# Design review: a nanobody against a bacterial 2-oxoacid:acceptor oxidoreductase

The nanobody covered a largely nonpolar surface of a bacterial 2-oxoacid:acceptor oxidoreductase, formed by two helical stretches and the loops beside them. All structures and binding changes described here were computed, not measured.

Target sequence: MSENESNLPEYFTDFNGKRKGKDEPVTVALWKDACKGCGMCVEMCPTNVWKMTETLVKWNGTMVTVDDPNNCTKCRLCEMHCPDFAIKIV

Starting binder sequence: QVQLVESGGGLVQPGGSLRLSCAASRSISSDYYVGWYRQAPGKERESVASHFVTGYLYYADSVKGRFTISRDNAKNTVYLQMNSLKPEDTAVYYCTTYSTSYHEMSWGQGTQVTVSS

The predicted pose of the binder on its target:
């Protein structure tokens, strides 16, 4: 039996969902420590997978998190454009 | 599915300008992501400029201030204005679109841009 849904390093946080429009699993993975909170993924995503949040552990006080992984269409545009390489879509 | 045809590539001297066009086979409305990518020999394809559905504009650091993406929805055409061209801009340039309504990413066949003296 395999319960490992992700091939990603342990420093990724996995947000599991169902790919919107395709009825198949999707994982939106975020490397929280690498994210510098630029917000590009929030601005880029047409289906509102991402949101800005505040954190006390980042020097600028912001980062992103996954709002709803079920909104993901698996286009991978956020992954392809993240300057911190903090996003993986699986 | 959308068919994409790029044009406007060619040979240009350093410092020159080119305008690439990408004609779409059907209407590309505001709910379509549009983008330009490029690939130089021996290198990975990289995103150059994008116009996201949300209205957000992306430019790679290497082209900021020199390249401008635009679109004319009445003509179903996407443009890339490339100014102050450098030899390192030499690549095949690809147009792409993505529709969140159809979950469909489409790519053109590419147009060659060569910046050389």
């Amino acid at each position: 039996m395999s319960e490992n849904e992700s091939n990603l390093p342990e420093y990724f946080t996995d947000f599991n969902g169902k790919r919107k429009g395709k009825d198949e699993p999707v994982t939106v993975a975020l490397w929280k420590d690498a994210c510098k909170g630029c917000g590009m993924c929030v601005e880029m995503c047409p289906t509102n997978v991402w949101k800005m949040t505040e954190t006390l552990v980042k020097w600028n006080g912001t980062m992103v998190t996954v709002d709803d992984p079920n909104n993901c269409t698996k286009c991978r545009l956020c992954e392809m454009h993240c300057p911190d390489f903090a996003i993986k879509i699986v | 599915q959308v068919q994409l045809v790029e044009s406007g590539g060619g040979l240009v001297q350093p410092g020159g300008s080119l305008r690439l066009s990408c004609a779409a086979s059907r209407s590309i409305s505001s709910d379509y992501y549009v983008g330009w990518y490029r690939q130089a020999p021996g290198k990975e394809r990289e995103s150059v400029a994008s116009h996201f559905v949300t209205g957000y504009l992306y430019y790679a650091d290497s082209v900021k201030g020199r390249f401008t993406i635009s679109r004319d929805n009445a003509k179903n055409t996407v443009y890339l204005q490339m100014n102050s061209l450098k030899p390192e801009d030499t690549a095949v340039y690809y147009c792409t679109t993505y529709s969140t309504s159809y979950h469909e990413m489409s790519w053109g066949q590419g147009t060659q841009v060569t910046v050389s003296s």

Numbering is sequential along each chain and follows no antibody scheme. One target helix presented M40, E43 and M44, mainly to the binder's CDR2. The other presented L77, M80 and H81, and met all three CDRs and the framework. CDR3 also reached the target loops around K22, P46 and T73. Each candidate was made from, and compared with, the best design at that point, called the parent.

## CDR3 and the target loops

With T100L in the binder, the complex was predicted to be more stable. Both side chains rested against target P46, and leucine probably offered the nonpolar proline ring a better partner than the smaller, polar threonine. This candidate became the parent.

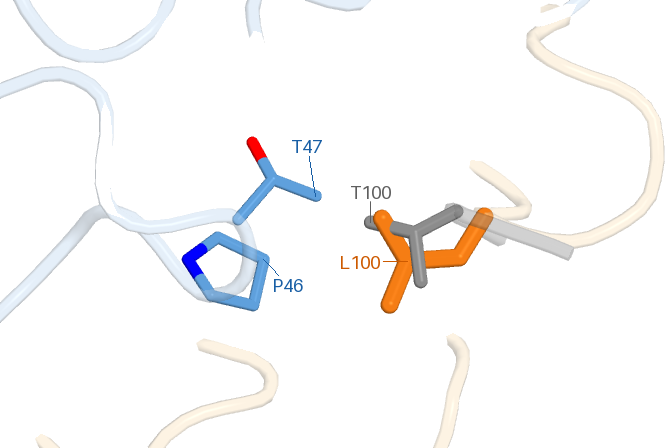
T100L beside target P46 and T47, with the old side chain in gray, the new one in orange and target residues in blue. Throughout, dashed lines are the polar contacts of just the one model drawn; the text counts only contacts that most of the models share.

The Y56W+Y98R+Y102F candidate showed greatly reduced predicted binding. In the parent, binder Y56 lay across target M40, E43 and M44, Y98 hydrogen-bonded to target T73, and Y102 only grazed target K22. The candidate could not be placed reliably on the target, and the loss could not be assigned to any one mutation.

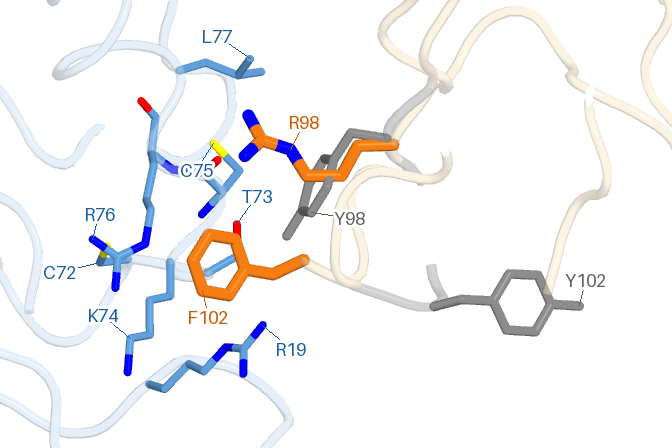
Y98R+Y102F laid onto the parent's pose, near target R19, T73, C75 and L77.

In the Y98F candidate, modelled recognition of the target was far poorer. Binder Y98 had hydrogen-bonded to both the backbone and side chain of target T73 while leaning on C75, and no dependable pose survived the change. Phenylalanine lacks only the hydroxyl, which suggested that this group anchored CDR3 to the loop.

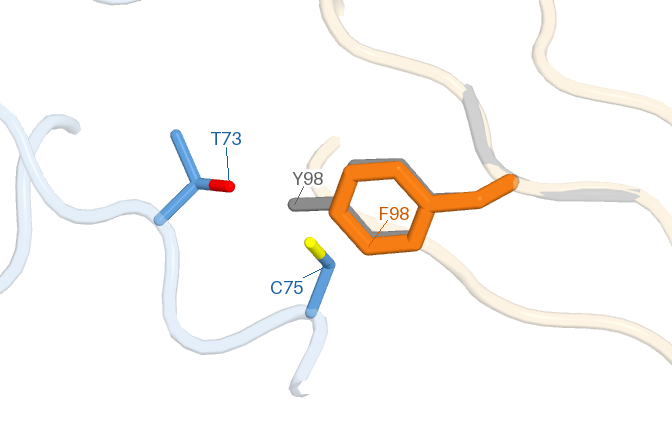
Y98F laid onto the parent's pose, with target T73 and C75.

Predicted binding after H103G remained comparable. The binder gave up histidine's packing against target G21 and T73 and gained a hydrogen bond from its own backbone to target R19. The two changes may have offset each other, and the parent was retained.

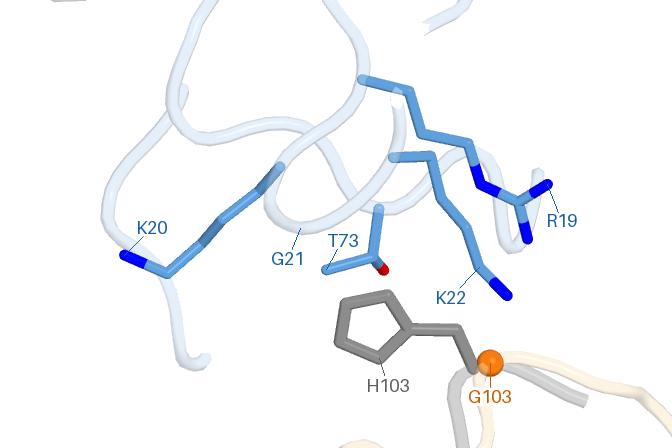
H103G with target R19, G21, K22 and T73.

## CDR2, CDR3 and the two helices

What F52H+Y56I did was sharply reduce computed binding. Binder F52 had bridged the helices by touching target M44, L77 and H81, while Y56 covered the first helix. No trustworthy pose emerged. A polar histidine may have suited that greasy junction poorly, although its effect was not separated from that of Y56I.

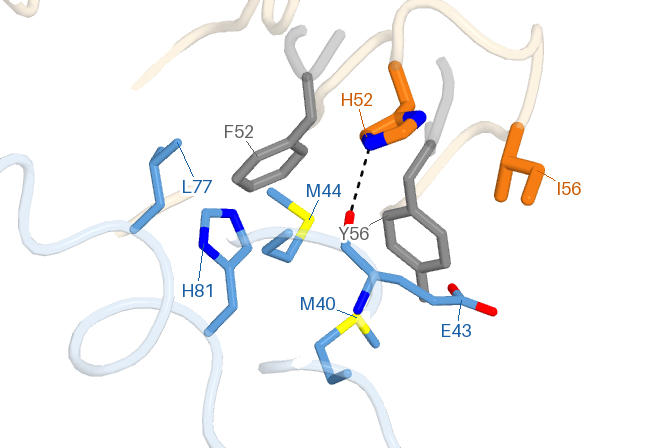
F52H+Y56I with target M40, E43, M44, L77 and H81.

Given Y56V+Y58S, expected binding dropped steeply. The binder's two tyrosines had shared target M40, with Y56 extending to E43 and M44 and Y58 to H81. Shortening both probably uncovered the methionines, but the candidate's placement was too uncertain to confirm this.

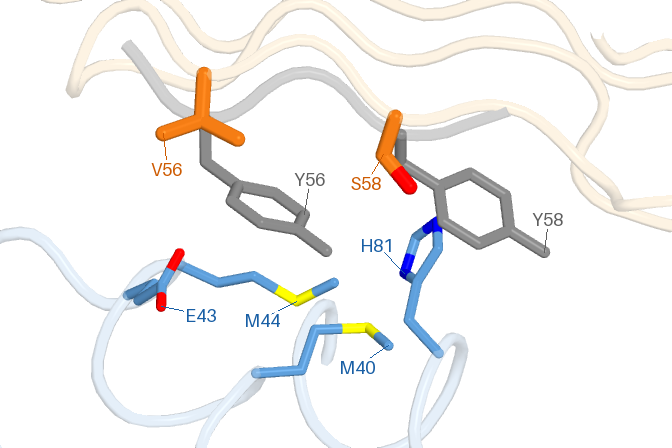
Y56V+Y58S laid onto the parent's pose, with target M40, E43, M44 and H81.

Once the binder acquired S50V+H103Q, the complex was predicted to be much less stable. Binder S50 had just brushed target H81, and H103 had lain against target G21 and T73. The candidate had no convincing pose. Since histidine had been dispensable, crowding by valine near H81 was a plausible cause, though glutamine could not be cleared.

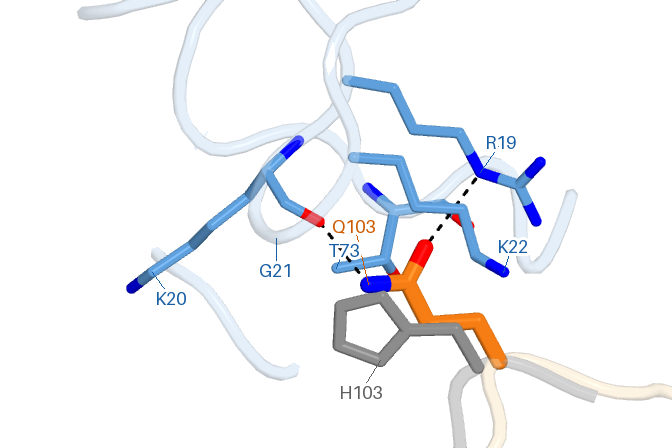
H103Q with target R19, G21, K22 and T73.

The M105A candidate showed much weaker binding in the prediction. Binder M105, in CDR3, had rested on target L77, and the alanine version found no reliable placement. A methyl group was probably too short to maintain that hydrophobic contact.

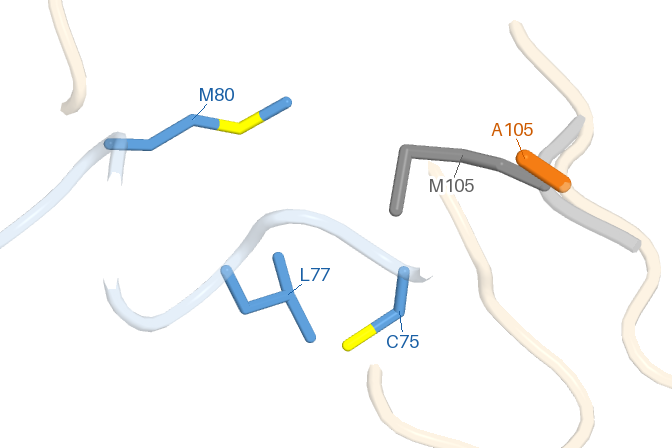
M105A laid onto the parent's pose, with target C75, L77 and M80.

In the V53I+Y56L+M105Y candidate, predicted recognition was better. Binder I53 stayed on target P46 with a slightly larger side chain, and L56 kept target E43 and M44 but lost M40. Binder Y105 retained target L77, added packing against C75 and hydrogen-bonded to the C75 backbone. Nearby, binder S50 gained a hydrogen bond to target H81, and T54 came against target M44. Any of these changes could have contributed, and all three mutations passed into the new parent.

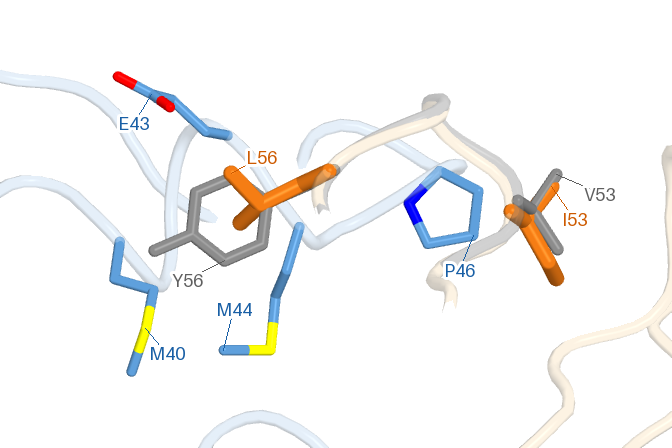
V53I+Y56L with target M40, E43, M44 and P46.

Modelled binding after L56V+Y58L deteriorated severely. Binder L56 had covered target E43 and M44, while Y58 spanned target M40 and H81. The replacements were hydrophobic yet yielded no credible pose, so reach and shape probably mattered as well as nonpolar character.

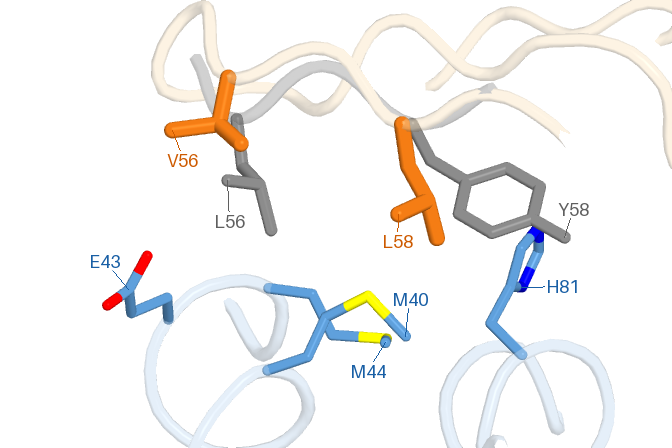
L56V+Y58L laid onto the parent's pose, with target M40, E43, M44 and H81.

L56Y+Y105M essentially left predicted binding as it was. Binder Y56 recovered target M40, M105 kept target L77 but lost C75, and T54 came off target M44. Because this reversion preserved V53I, it pointed to isoleucine on target P46 as the likeliest source of the earlier gain. The parent kept L56 and Y105.

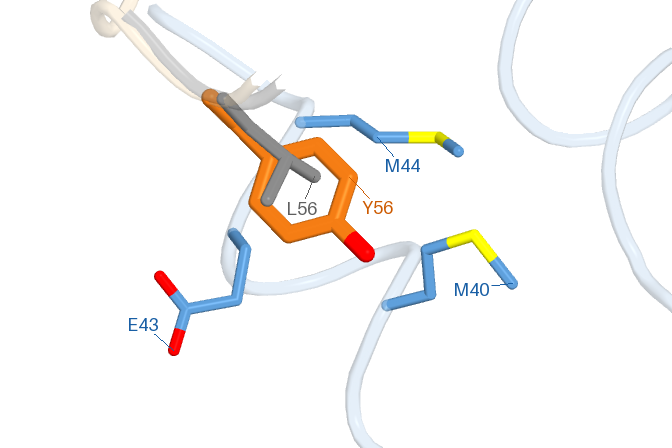
L56Y with target M40, E43 and M44.

With F52Y+T54W+L56V, computed binding fell sharply. Binder T54 had hydrogen-bonded to the backbone of target E43 and nestled against E43, M44 and P46, with F52 and L56 also on target M44. A bulky tryptophan, a hydroxyl between the helices or a shorter valine could each have disturbed this cluster, and there was no firm pose to distinguish them.

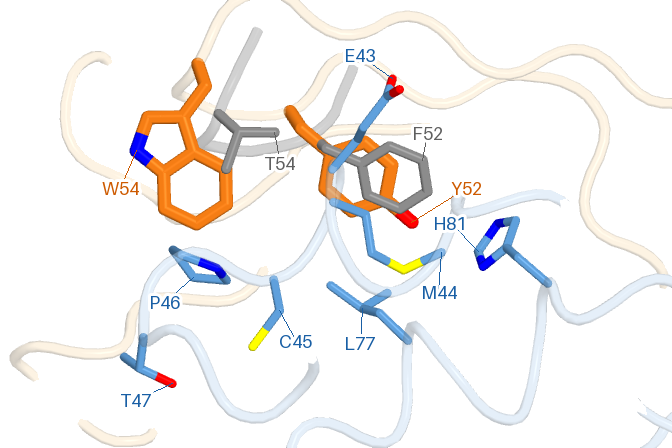
F52Y+T54W laid onto the parent's pose, with target E43, M44, P46, L77 and H81.

With S50F+F52S in the binder, the complex was expected to be far less stable. Binder S50 had hydrogen-bonded to target H81, beside the F52 ring on target M44, L77 and H81. Exchanging the small polar residue and the aromatic one left the placement unresolved, presumably because neither could do the other's job.

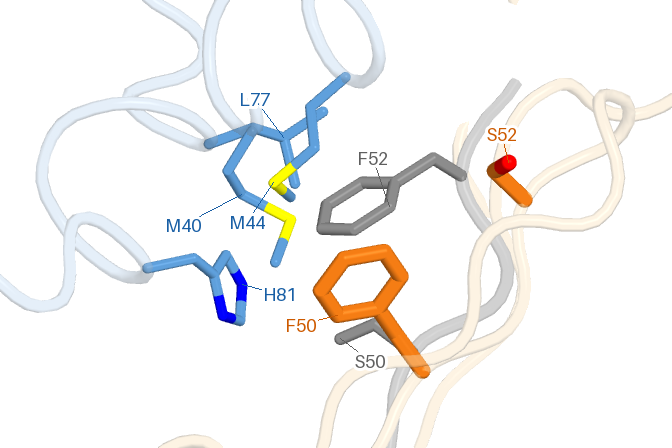
S50F+F52S with target M40, M44, L77 and H81.

## Target L77 and the loops facing CDR3

The Y33E+L100Y+H103S candidate showed a large loss of predicted binding. Binder Y33, in CDR1, had touched target L77, and L100 had touched target P46. In this parent, binder H103 hydrogen-bonded to the target K20 backbone and lay against G21, K22 and T73. A charge beside L77 or excess bulk at P46 may have hurt, but the uncertain pose left the cause open.

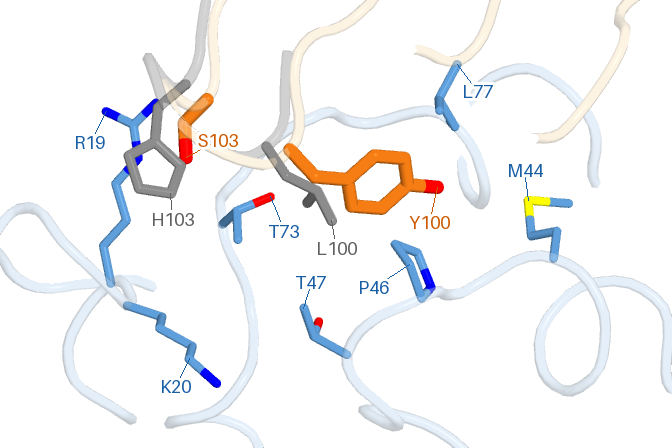
L100Y+H103S laid onto the parent's pose, with target R19, K20, P46 and T73.

In the Y105H candidate, computed recognition was much poorer. Binder Y105 had contacted target C75 and L77 and hydrogen-bonded to the C75 backbone, whereas histidine gave no dependable pose. Methionine and tyrosine had both served here and alanine had not, so a large, mostly nonpolar side chain appeared more important than the hydrogen bond.

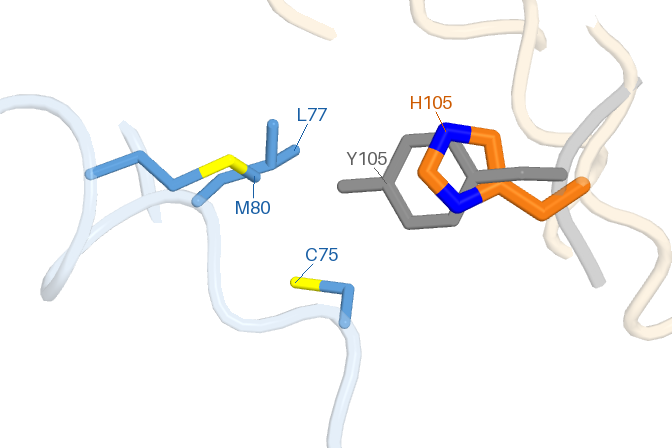
Y105H laid onto the parent's pose, with target C75, L77 and M80.

Predicted binding after S101T+H103G improved. Binder G103 again traded histidine's loop contacts for a backbone hydrogen bond to target R19, while position 101 made no consistent target contact as either residue. H103G alone had been neutral in an earlier parent, so the contacts did not explain the gain, and neither mutation could take sole credit. Both were carried forward.

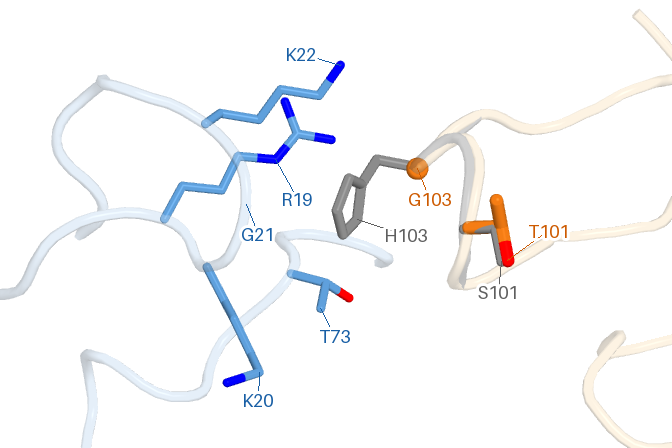
S101T+H103G with target R19, K20, G21, K22 and T73.

## The whole interface

The best design carried V53I+Y56L+T100L+S101T+H103G+M105Y. It was predicted to bind far better than the starting binder, with moderate confidence in the modelled interface.

Final binder sequence: QVQLVESGGGLVQPGGSLRLSCAASRSISSDYYVGWYRQAPGKERESVASHFITGLLYYADSVKGRFTISRDNAKNTVYLQMNSLKPEDTAVYYCTTYSLTYGEYSWGQGTQVTVSS

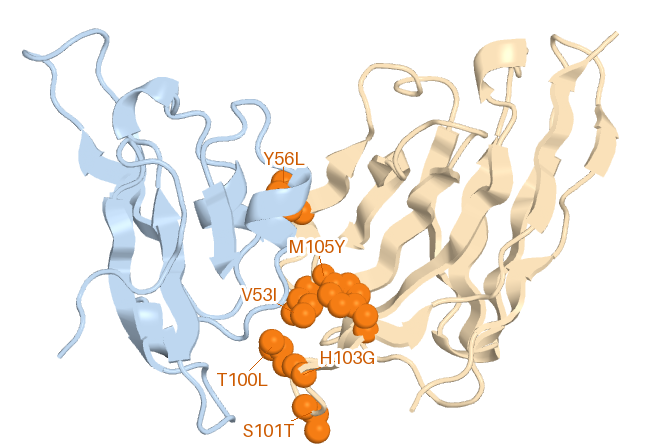
The final complex, with the target in pale blue, the binder in pale orange and side chains that differ from the start as orange spheres.

The predictions favored hydrophobic coverage held in place by a few hydrogen bonds. The clearest preferences in the binder were tyrosine at 98 for target T73, leucine at 100 for target P46, and methionine or tyrosine at 105 near target C75 and L77. Less directly, they favored isoleucine at 53, also on P46. Binder position 56 accepted leucine or tyrosine in the combinations tried, and 103 needed no side chain.

Evidence from combined mutations supported keeping binder Y33, F52 and Y58 as aromatic cover for the helices, and S50 and T54 as small hydrogen-bonding partners for target H81 and E43. The predictions disfavored removing the hydroxyl at 98 or placing alanine or histidine at 105. They also went against combinations that shrank 56 and 58 together, replaced F52, or added bulk at 50 or 54.